Target, ribonuclease HII from Bacillota: MTFTAYEKDYRKKGSKLIAGIDEVGRGSLFGDVLSCAIIMKEDSNIEGVNDSKKLTAKKRKELYNKILEDSIAVGIGRADAKTIDKLNIKMATHLSMVRAIENLRDSQGNLVVPDLVLIDAENIETTIFQHSIIKGDENCYSIACASIIAKVYRDSLCDKWATIYPGYGIEKHKGYGTKFHREALKAYGPSPMHRKSFMNNLKKW

Starting design, an antibody Fv: VH: QITLKESGPTLVKPTQTLTLTCTVSGFSLTFRSVNWIRQPPGKALEWLGVIEIFGMILYNAAFMSRLTITKDNSKNQVVLTMNNMDPVDTATYYCARDLDYVDPSPFEYWGQGTLVTVSS VL: DIQMTQSPSSLSASVGDRVTITCKASQDIDDSLAWYQQKPGKAPKLLIYDAKNRATGVPDRFSGSGYGTDFTFTISSLQPEDIATYFCQQYYTVDSTFGQGTKLEIK

Co-folded model of the target and the binder:
Amino acid sequence: MTFTAYEKDYRKKGSKLIAGIDEVGRGSLFGDVLSCAIIMKEDSNIEGVNDSKKLTAKKRKELYNKILEDSIAVGIGRADAKTIDKLNIKMATHLSMVRAIENLRDSQGNLVVPDLVLIDAENIETTIFQHSIIKGDENCYSIACASIIAKVYRDSLCDKWATIYPGYGIEKHKGYGTKFHREALKAYGPSPMHRKSFMNNLKKW
Amino acid sequence: QITLKESGPTLVKPTQTLTLTCTVSGFSLTFRSVNWIRQPPGKALEWLGVIEIFGMILYNAAFMSRLTITKDNSKNQVVLTMNNMDPVDTATYYCARDLDYVDPSPFEYWGQGTLVTVSS
Amino acid sequence: DIQMTQSPSSLSASVGDRVTITCKASQDIDDSLAWYQQKPGKAPKLLIYDAKNRATGVPDRFSGSGYGTDFTFTISSLQPEDIATYFCQQYYTVDSTFGQGTKLEIK
């Protein structure tokens, strides 16, 4: 049982450019939902990627560096709080995934079109062959790599956002609905980057 | 080999806008960040800002209102624009590549620097 | 901002001497500290990162240690080509700050 089995099996079937896709920030009250699409080198098998949720922030940043060094192409897609309110979180997440695929670029800056996408638990609107994998960040190497890139990048965005909208604790909880975040919302009201569609239910608790 | 080179005017009058270009070789701006740092004569280095690989732009808060950083991955160029120059902005301006892929990071490769003098 | 206090501000030593320079952060920065060498008229050169790791091509005589707030840079046996200004950088926050430097001279 190997963590790269999906990629290996599809390569035997003729796929050459396989992208893993995962999102982060779907459950946050604040800021963008963000997806990463990534194509890893054929022989890539970075140790420790499959347990990313158990890692310290420092270890996750170390893996981020290794994953980018070992990648063929990477792309980020984002959908902001206004888009989430306009569409809904499911459709905004799908949009961020499509944008991540469309933004795939190699080390020369050239756009790269994958011939297959492996996606964590979603089916998106695309003409590219796709395979949805339940718990993909735990079961698929390329998806686990994408998960790490998305998480580290969104956390760095949260650090920037916290300087623009101080006092909500965004630098610590990354916009998720902690007690501290809910108390700040009661004290200051929502910022322009809060997902207002999420607020209607949260104020009742 | 990995190189960075700063280019632009070496003399700017007070109130004018400075535009500097960092041209890179041996790596891609798609996969590596380039920072702007300056050093006033005889003083410590000051970090100015970065445009990171996915397009997030970070500025030193002290300079934020006067700075614009842009990049063109296809031309291998990062451009610094600094408005309303003052004689205290006289410094050697460097571009430098991060050691790590994630910011913040130490700077592994540096350009040779360009001295910009702000004087009437 | 995280302030970096470096000491001494200048230092004279003989070839072959052990040289020690310190850097103190105004708050805990874990090991997010680098040391640079800058010769007159030249760009800085990265010597040490993550407090203790030598950068590529840096001689063994250069070393670093520390964690938290107190950091030390050491040249185990000073060479004539080591005449330079040395300074630290914290990169715990994106608004990186630098020490004001230690000018190293040969007696």

The site spans helices, strands and a loop of the target. CDR-H1 lies against Val74, Asp106 and Ser107. CDR-H2 covers a largely nonpolar patch around Ile76 and Tyr153 and extends to Lys160, while CDR-H3 rests on the helix bearing Asn65 and CDR-L1 reaches Lys58.

Binder residues are marked VH or VL, and unmarked residues belong to the target. Numbering is sequential along each chain. All structures and binding effects described here come from computation, not from measurement.

## Round 1

Problem: Could VH Phe31Tyr weaken the interaction with the target?

Solution: Yes, it is predicted to weaken it greatly. VH Phe31 lies against Val74, Asp106 and Ser107, and with a hydroxyl added to its ring, the binder can no longer be placed reliably. That leaves no new contacts to explain the loss. The start remains the working design, the best so far and the basis for the next variant.

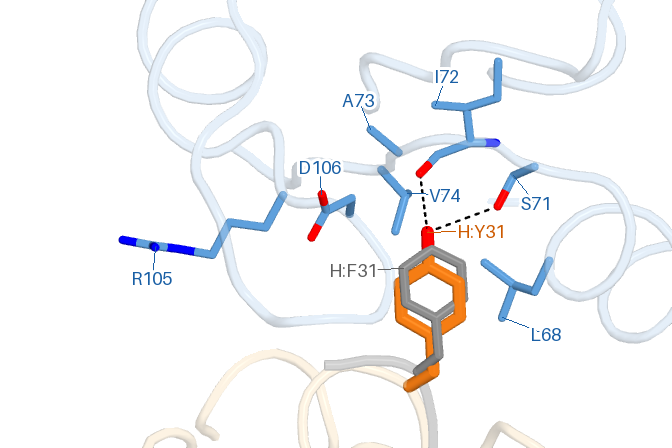
VH Phe31Tyr, with the old side chain gray, the new one orange, and target residues including Val74 and Asp106 blue. In every panel, a dashed line is a polar contact in that particular model; the description keeps to bonds found in a majority of the models.

## Round 2

Problem: Does VH Gly55Ile improve complementarity at the interface?

Solution: No, predicted binding worsens sharply. VH Gly55 has no consistent contact with the target, yet the variant lacks a dependable binding mode. Glycine allows backbone shapes that a branched residue resists, so CDR-H2 may need it in order to turn. The glycine stays.

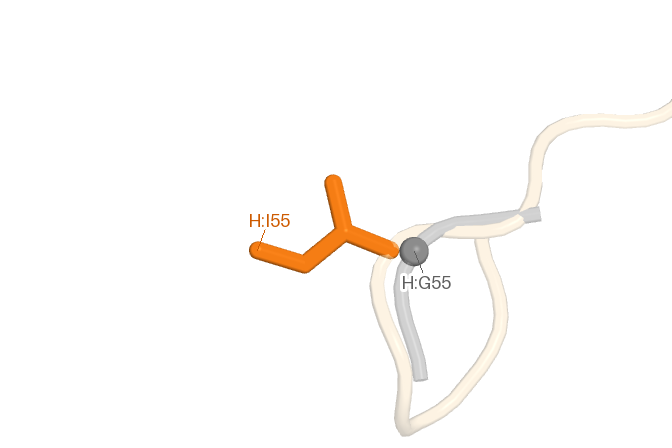
VH Gly55Ile, with no target residue near enough to be drawn.

## Round 3

Problem: Would VL Asp31Gln make the binder better?

Solution: Probably not; it looks far worse in the prediction and is set aside. VL Asp31 forms a salt bridge with Lys58, which neutral glutamine cannot do. Losing that charge pair is a plausible cause, although the variant's position on the target is uncertain.

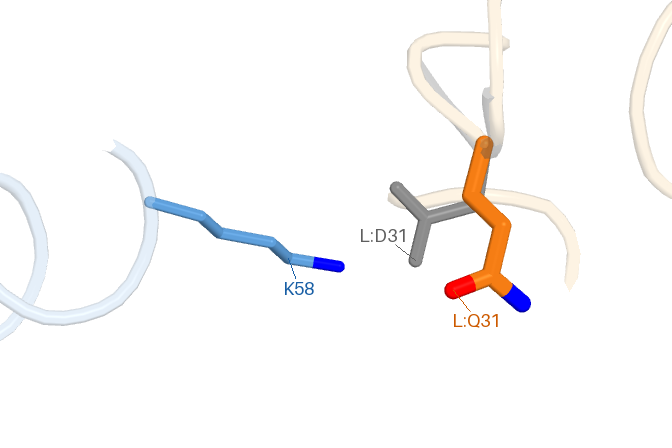
VL Asp31Gln beside Lys58, with the variant laid onto the earlier design's pose.

## Round 4

Problem: Is VH Ile53Trp + Met56Val a gain, a loss, or neutral for binding?

Solution: A large predicted loss. VH Ile53 only grazes Tyr64 and Leu68, whereas VH Met56 lies across Ser156, Leu157 and Lys160. The variant yields no trustworthy complex. Tryptophan may be too bulky or valine too short, but their effects cannot be separated, and neither is kept.

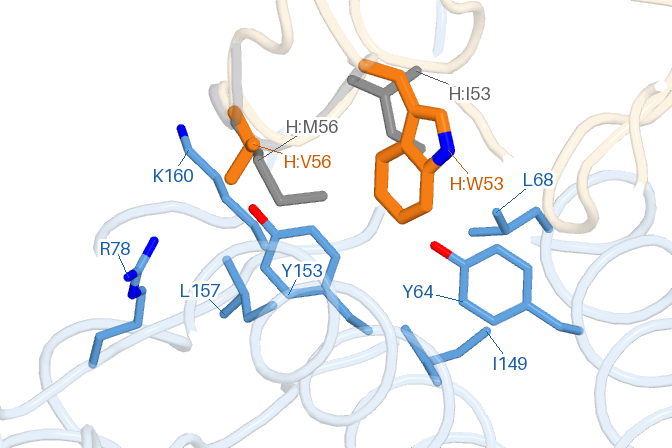
VH Ile53Trp + Met56Val overlaid on the earlier design's pose, near Tyr64, Leu68, Tyr153, Leu157 and Lys160.

## Round 5

Problem: Could VH Ile57Thr weaken the interaction?

Solution: Unlikely; it is expected to strengthen it considerably. VH Ile57 hydrogen-bonds to Lys160 through its backbone alone. Threonine keeps that bond and adds one from its hydroxyl, which probably suits a lysine neighbor better than a hydrocarbon does. Elsewhere, VH Thr30 gains a hydrogen bond to the Asp106 backbone, and VH Phe54 loses contact with Ile149. VH Thr57 enters the working design.

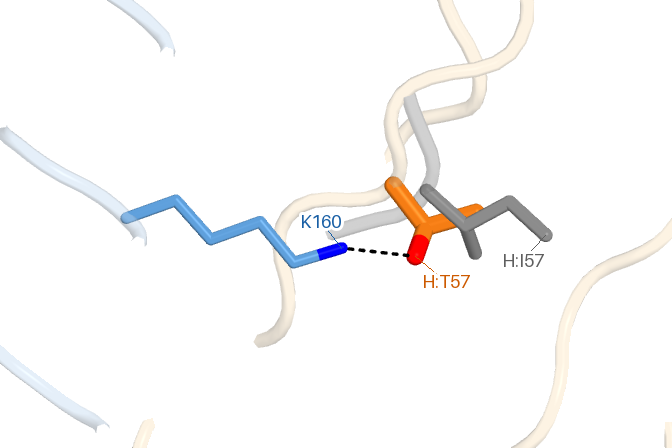
VH Ile57Thr next to Lys160.

## Round 6

Problem: Does VH Phe31Arg + Met56Ile improve the fit to the target?

Solution: No, computed binding is much worse. In the working design, VH Phe31 contacts Ala73, Val74, Asp106 and Ser107, and VH Met56 contacts Tyr153, Ser156, Leu157 and Lys160. With both replaced, no convincing bound arrangement emerges. This variant cannot show which substitution is responsible, and it is dropped.

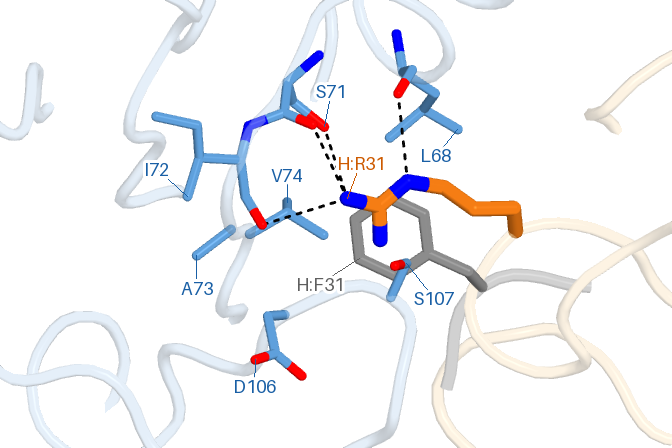
The VH Phe31Arg substitution among Ala73, Val74, Asp106 and Ser107.

## Round 7

Problem: Would VH Met56Leu make the binder better?

Solution: Probably not; it is predicted to be far worse. The methionine stretches over the helix from Tyr153 to Lys160, while the leucine variant has no well-defined position on the target. Both side chains are hydrophobic, which suggests that methionine's slender, flexible shape matters. VH Met56 stays.

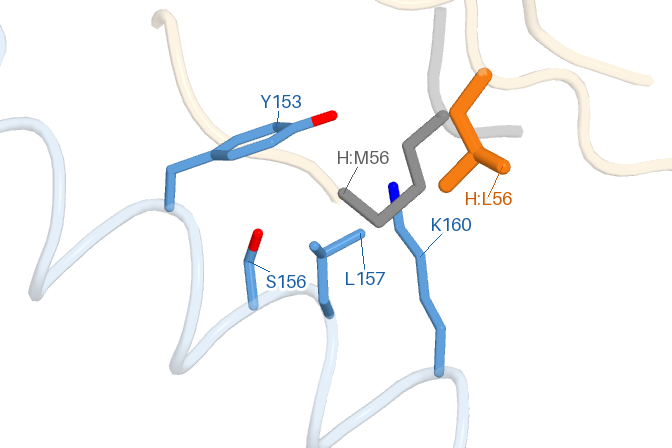
VH Met56Leu beside Tyr153, Ser156, Leu157 and Lys160.

## Round 8

Problem: Does VH Phe31Arg + Asp100Lys count as a gain, a loss, or neutral?

Solution: A large predicted gain. VH Arg31 keeps only Ser107 of the ring's packing partners, but it hydrogen-bonds to Ser71 and to the backbones of Leu68 and Ile72. VH Asp100 rests against Asn65, which the new lysine merely brushes, and VH Thr30 loses its bond to Asp106.

Arginine is well suited to donating hydrogen bonds to backbone carbonyls, and the charge reversal in CDR-H3 could also help, so neither substitution earns sole credit. Both join the working design.

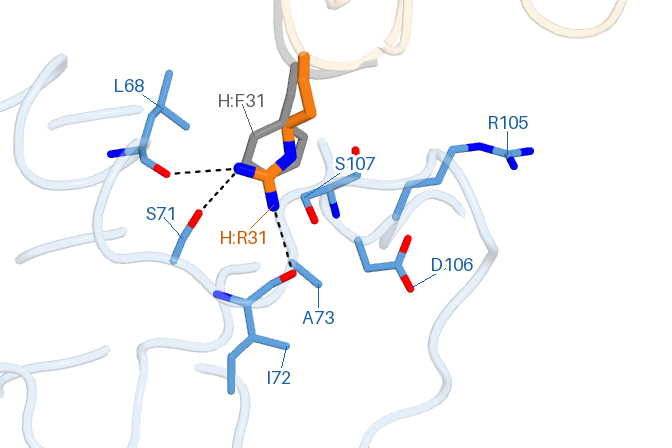
The VH Phe31Arg substitution near Leu68, Ser71, Ile72 and Ser107.

## Round 9

Problem: Could VH Tyr101Phe weaken the interaction?

Solution: Yes, it is predicted to weaken it. Like tyrosine, phenylalanine sits against Asn65, Leu68 and Glu69 and bonds to Asn65 through its backbone. The neighboring VH Val102 loses its packing with Asn65, but the contacts do not otherwise explain why the hydroxyl matters. The tyrosine is retained.

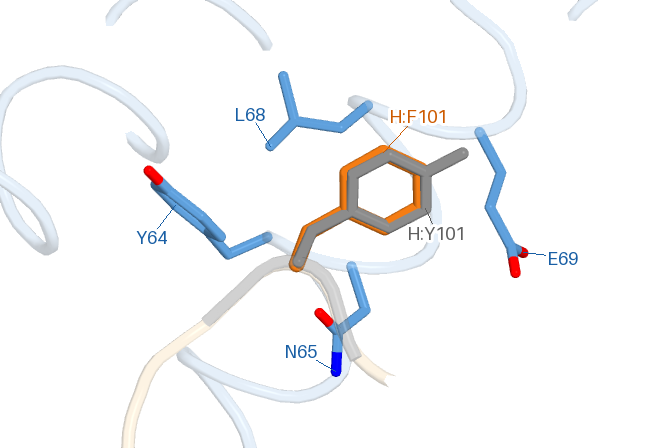
VH Tyr101Phe with Tyr64, Asn65, Leu68 and Glu69.

## Round 10

Problem: Does VH Tyr101Asn + Val102Glu improve complementarity?

Solution: No, modelled binding falls steeply. VH Asn101 keeps the backbone bond to Asn65 but packs only against Leu68. VH Glu102 retains Lys61 and gives up valine's contacts with Tyr64 and Asn65. In CDR-H1, VH Thr30 regains its bond to Asp106 as VH Arg31 loses its bond to Ser71. Together, the two polar side chains seem to cover the helix poorly, and the pair is rejected.

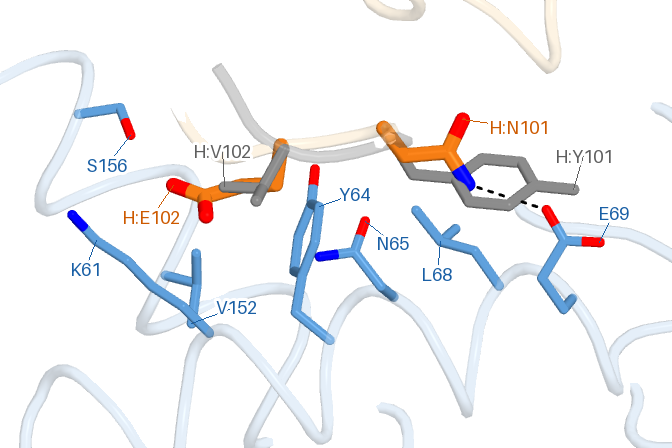
VH Tyr101Asn + Val102Glu along Lys61, Tyr64, Asn65, Leu68 and Glu69.

## Round 11

Problem: Would VH Phe54Asp make the binder better?

Solution: Probably not; the computed result is far worse. VH Phe54 covers Val74, Ile76 and Tyr153. Aspartate loses Val74 but adds a salt bridge to Arg78 and a hydrogen bond to Tyr153. The binder shifts and CDR-H1 rearranges its contacts, while the bonds from VH Arg31 to Ile72 and from VH Glu52 to Tyr153 disappear. The new polar links apparently cannot repay the cost of putting a charge on a nonpolar patch. The phenylalanine stays.

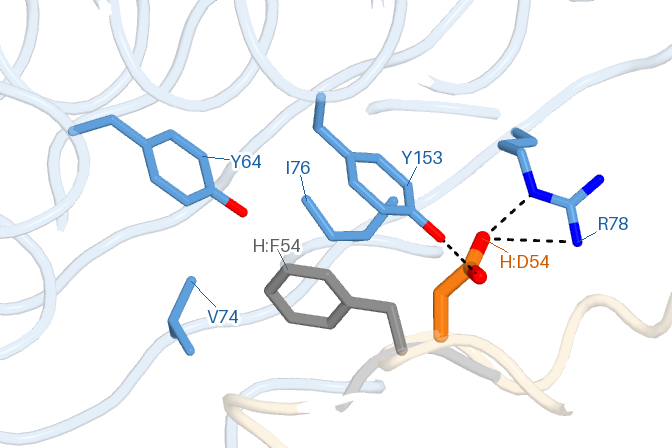
VH Phe54Asp near Val74, Ile76, Arg78 and Tyr153.

## Round 12

Problem: Is VH Thr30His + Glu52Phe a gain, a loss, or neutral?

Solution: A large loss in predicted binding. VH Thr30 touches Gly109, and VH Glu52 both leans on Tyr153 and hydrogen-bonds to it. Phenylalanine cannot make that bond, and histidine might crowd the target loop. The variant's complex is too uncertain to support either explanation, and neither substitution carries forward.

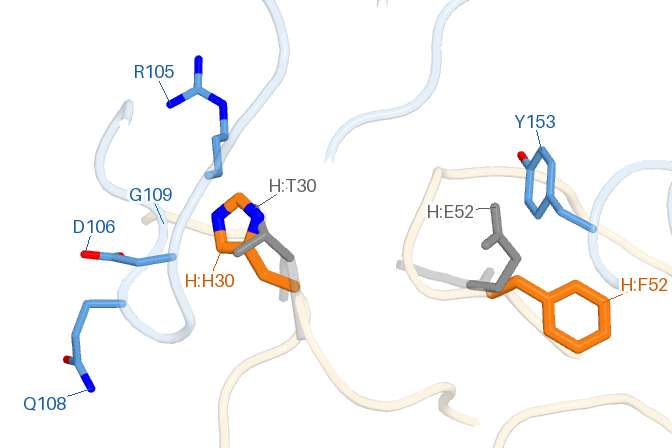
VH Thr30His + Glu52Phe with Arg105, Asp106, Gln108, Gly109 and Tyr153.

## Round 13

Problem: With VH Arg31 and VH Lys100 in place, could VH Met56Leu weaken the interaction?

Solution: Yes, weaker binding is expected. This time leucine reaches the same partners as methionine: Tyr153, Ser156, Leu157 and Lys160. However, VH Val102 loses both its packing and its backbone bond with Asn65. The branched side chain may seat the binder a little differently, with effects in another loop. The working design keeps methionine.

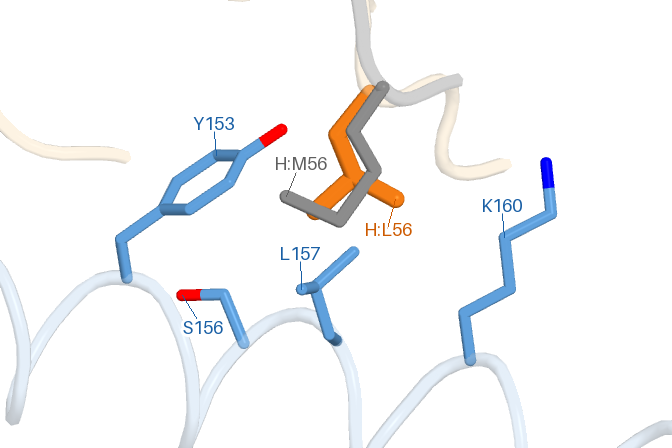
VH Met56Leu facing Tyr153, Ser156, Leu157 and Lys160.

## Round 14

Problem: Does VH Ser28His improve the fit at the interface?

Solution: No, predicted binding is about the same. Histidine keeps serine's contact with Gln108 and adds a hydrogen bond to that residue's backbone. VH Tyr101 picks up Tyr64, but VL Asp30, which pairs with Lys58 in the working design, loses that salt bridge. These changes may cancel out, and the serine remains.

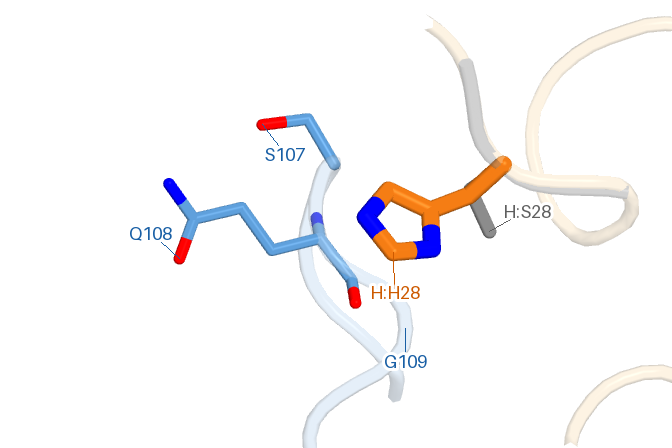
VH Ser28His beside Ser107, Gln108 and Gly109.

## Round 15

Problem: Would VH Ile53Phe make the binder better?

Solution: Probably not; it looks much worse in the model. Isoleucine only skims Leu68, whereas phenylalanine settles against it, and other binder residues gain contacts with Tyr64, Arg105 and Asp106. Yet the hydrogen bonds from VH Arg31 to Ile72 and from VH Glu52 to Tyr153 are lost, as is the packing of VH Tyr101 with Asn65. The larger ring probably displaces its neighbors. The isoleucine is kept.

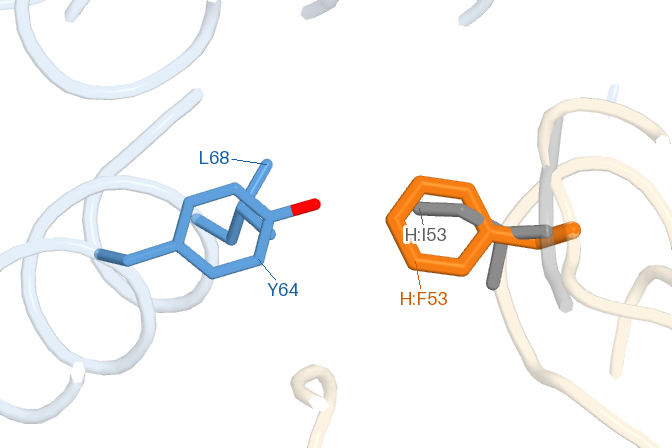
VH Ile53Phe near Tyr64 and Leu68.

## Round 16

Problem: Is VH Arg31Tyr a gain, a loss, or neutral?

Solution: A predicted gain. Tyrosine gives up arginine's bonds to the Leu68 and Ile72 backbones, keeps one to Ser71 and adds one to the Ala73 backbone. Its ring lies against Ala73, Val74, Asp106 and Ser107, so it appears to unite aromatic packing with polar anchoring. VH Thr30 gains contact with Arg105 and a bond to the Asp106 backbone, while VH Val102 loses its backbone bond to Asn65. The substitution is kept.

The same tyrosine fares badly in round 1, where VH Thr57 and VH Lys100 are absent. Its value therefore seems to depend on one or both of them.

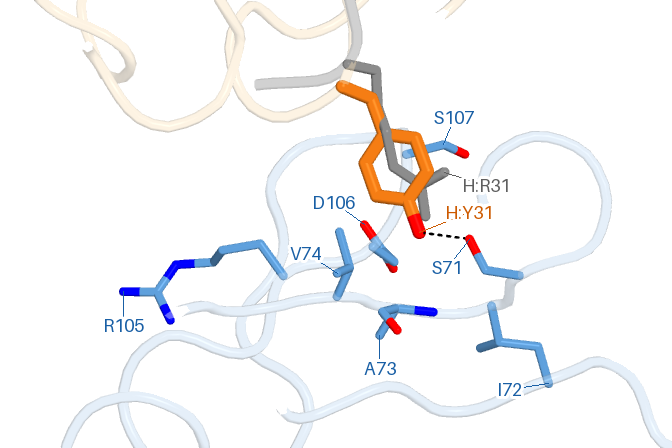
VH Arg31Tyr among Ser71, Ala73, Val74, Asp106 and Ser107.

## What the predictions favor

The best design of the series: VH: QITLKESGPTLVKPTQTLTLTCTVSGFSLTYRSVNWIRQPPGKALEWLGVIEIFGMTLYNAAFMSRLTITKDNSKNQVVLTMNNMDPVDTATYYCARDLKYVDPSPFEYWGQGTLVTVSS VL: DIQMTQSPSSLSASVGDRVTITCKASQDIDDSLAWYQQKPGKAPKLLIYDAKNRATGVPDRFSGSGYGTDFTFTISSLQPEDIATYFCQQYYTVDSTFGQGTKLEIK

It carries VH Phe31Tyr + Ile57Thr + Asp100Lys, has a confidently modelled interface, and is predicted to bind far better than the start.

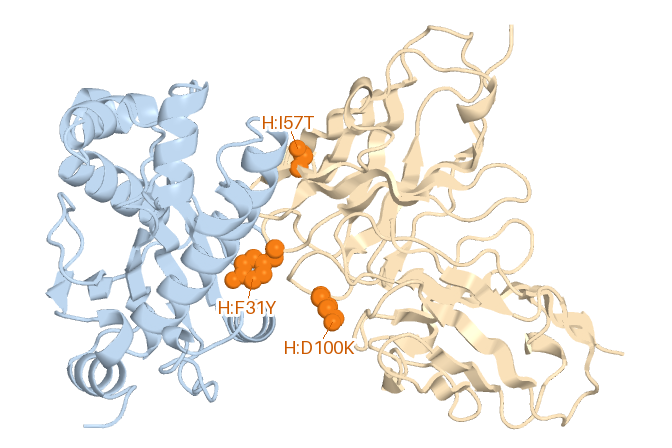
The whole final complex, with the target pale blue, the binder pale orange, and side chains that differ from the start as orange spheres.

In CDR-H2, the predictions favor a hydrophobic center with polar edges. Aromatic VH Phe54 covers Val74, Ile76, Ile149 and Tyr153, and unbranched VH Met56 follows the helix toward Lys160. On either side, VH Glu52 hydrogen-bonds to Tyr153 and the hydroxyl of VH Thr57 to Lys160.

At VH 31, they favor a side chain that both packs and hydrogen-bonds near Ser71, with tyrosine ahead of arginine when VH Thr57 and VH Lys100 are present. VH Tyr101 and VH Val102 supply aromatic and nonpolar cover for the helix around Asn65, and an aspartate in CDR-L1 pairs with Lys58.

They disfavor extra bulk at VH 53 or VH 55, an acidic residue at VH 54, branching at VH 56, loss of the VH Tyr101 hydroxyl, polar replacement of VH 101 and VH 102 together, and removal of the charge at VL 31. An added contact is not enough by itself, since its predicted worth depends on what the rest of the interface gives up.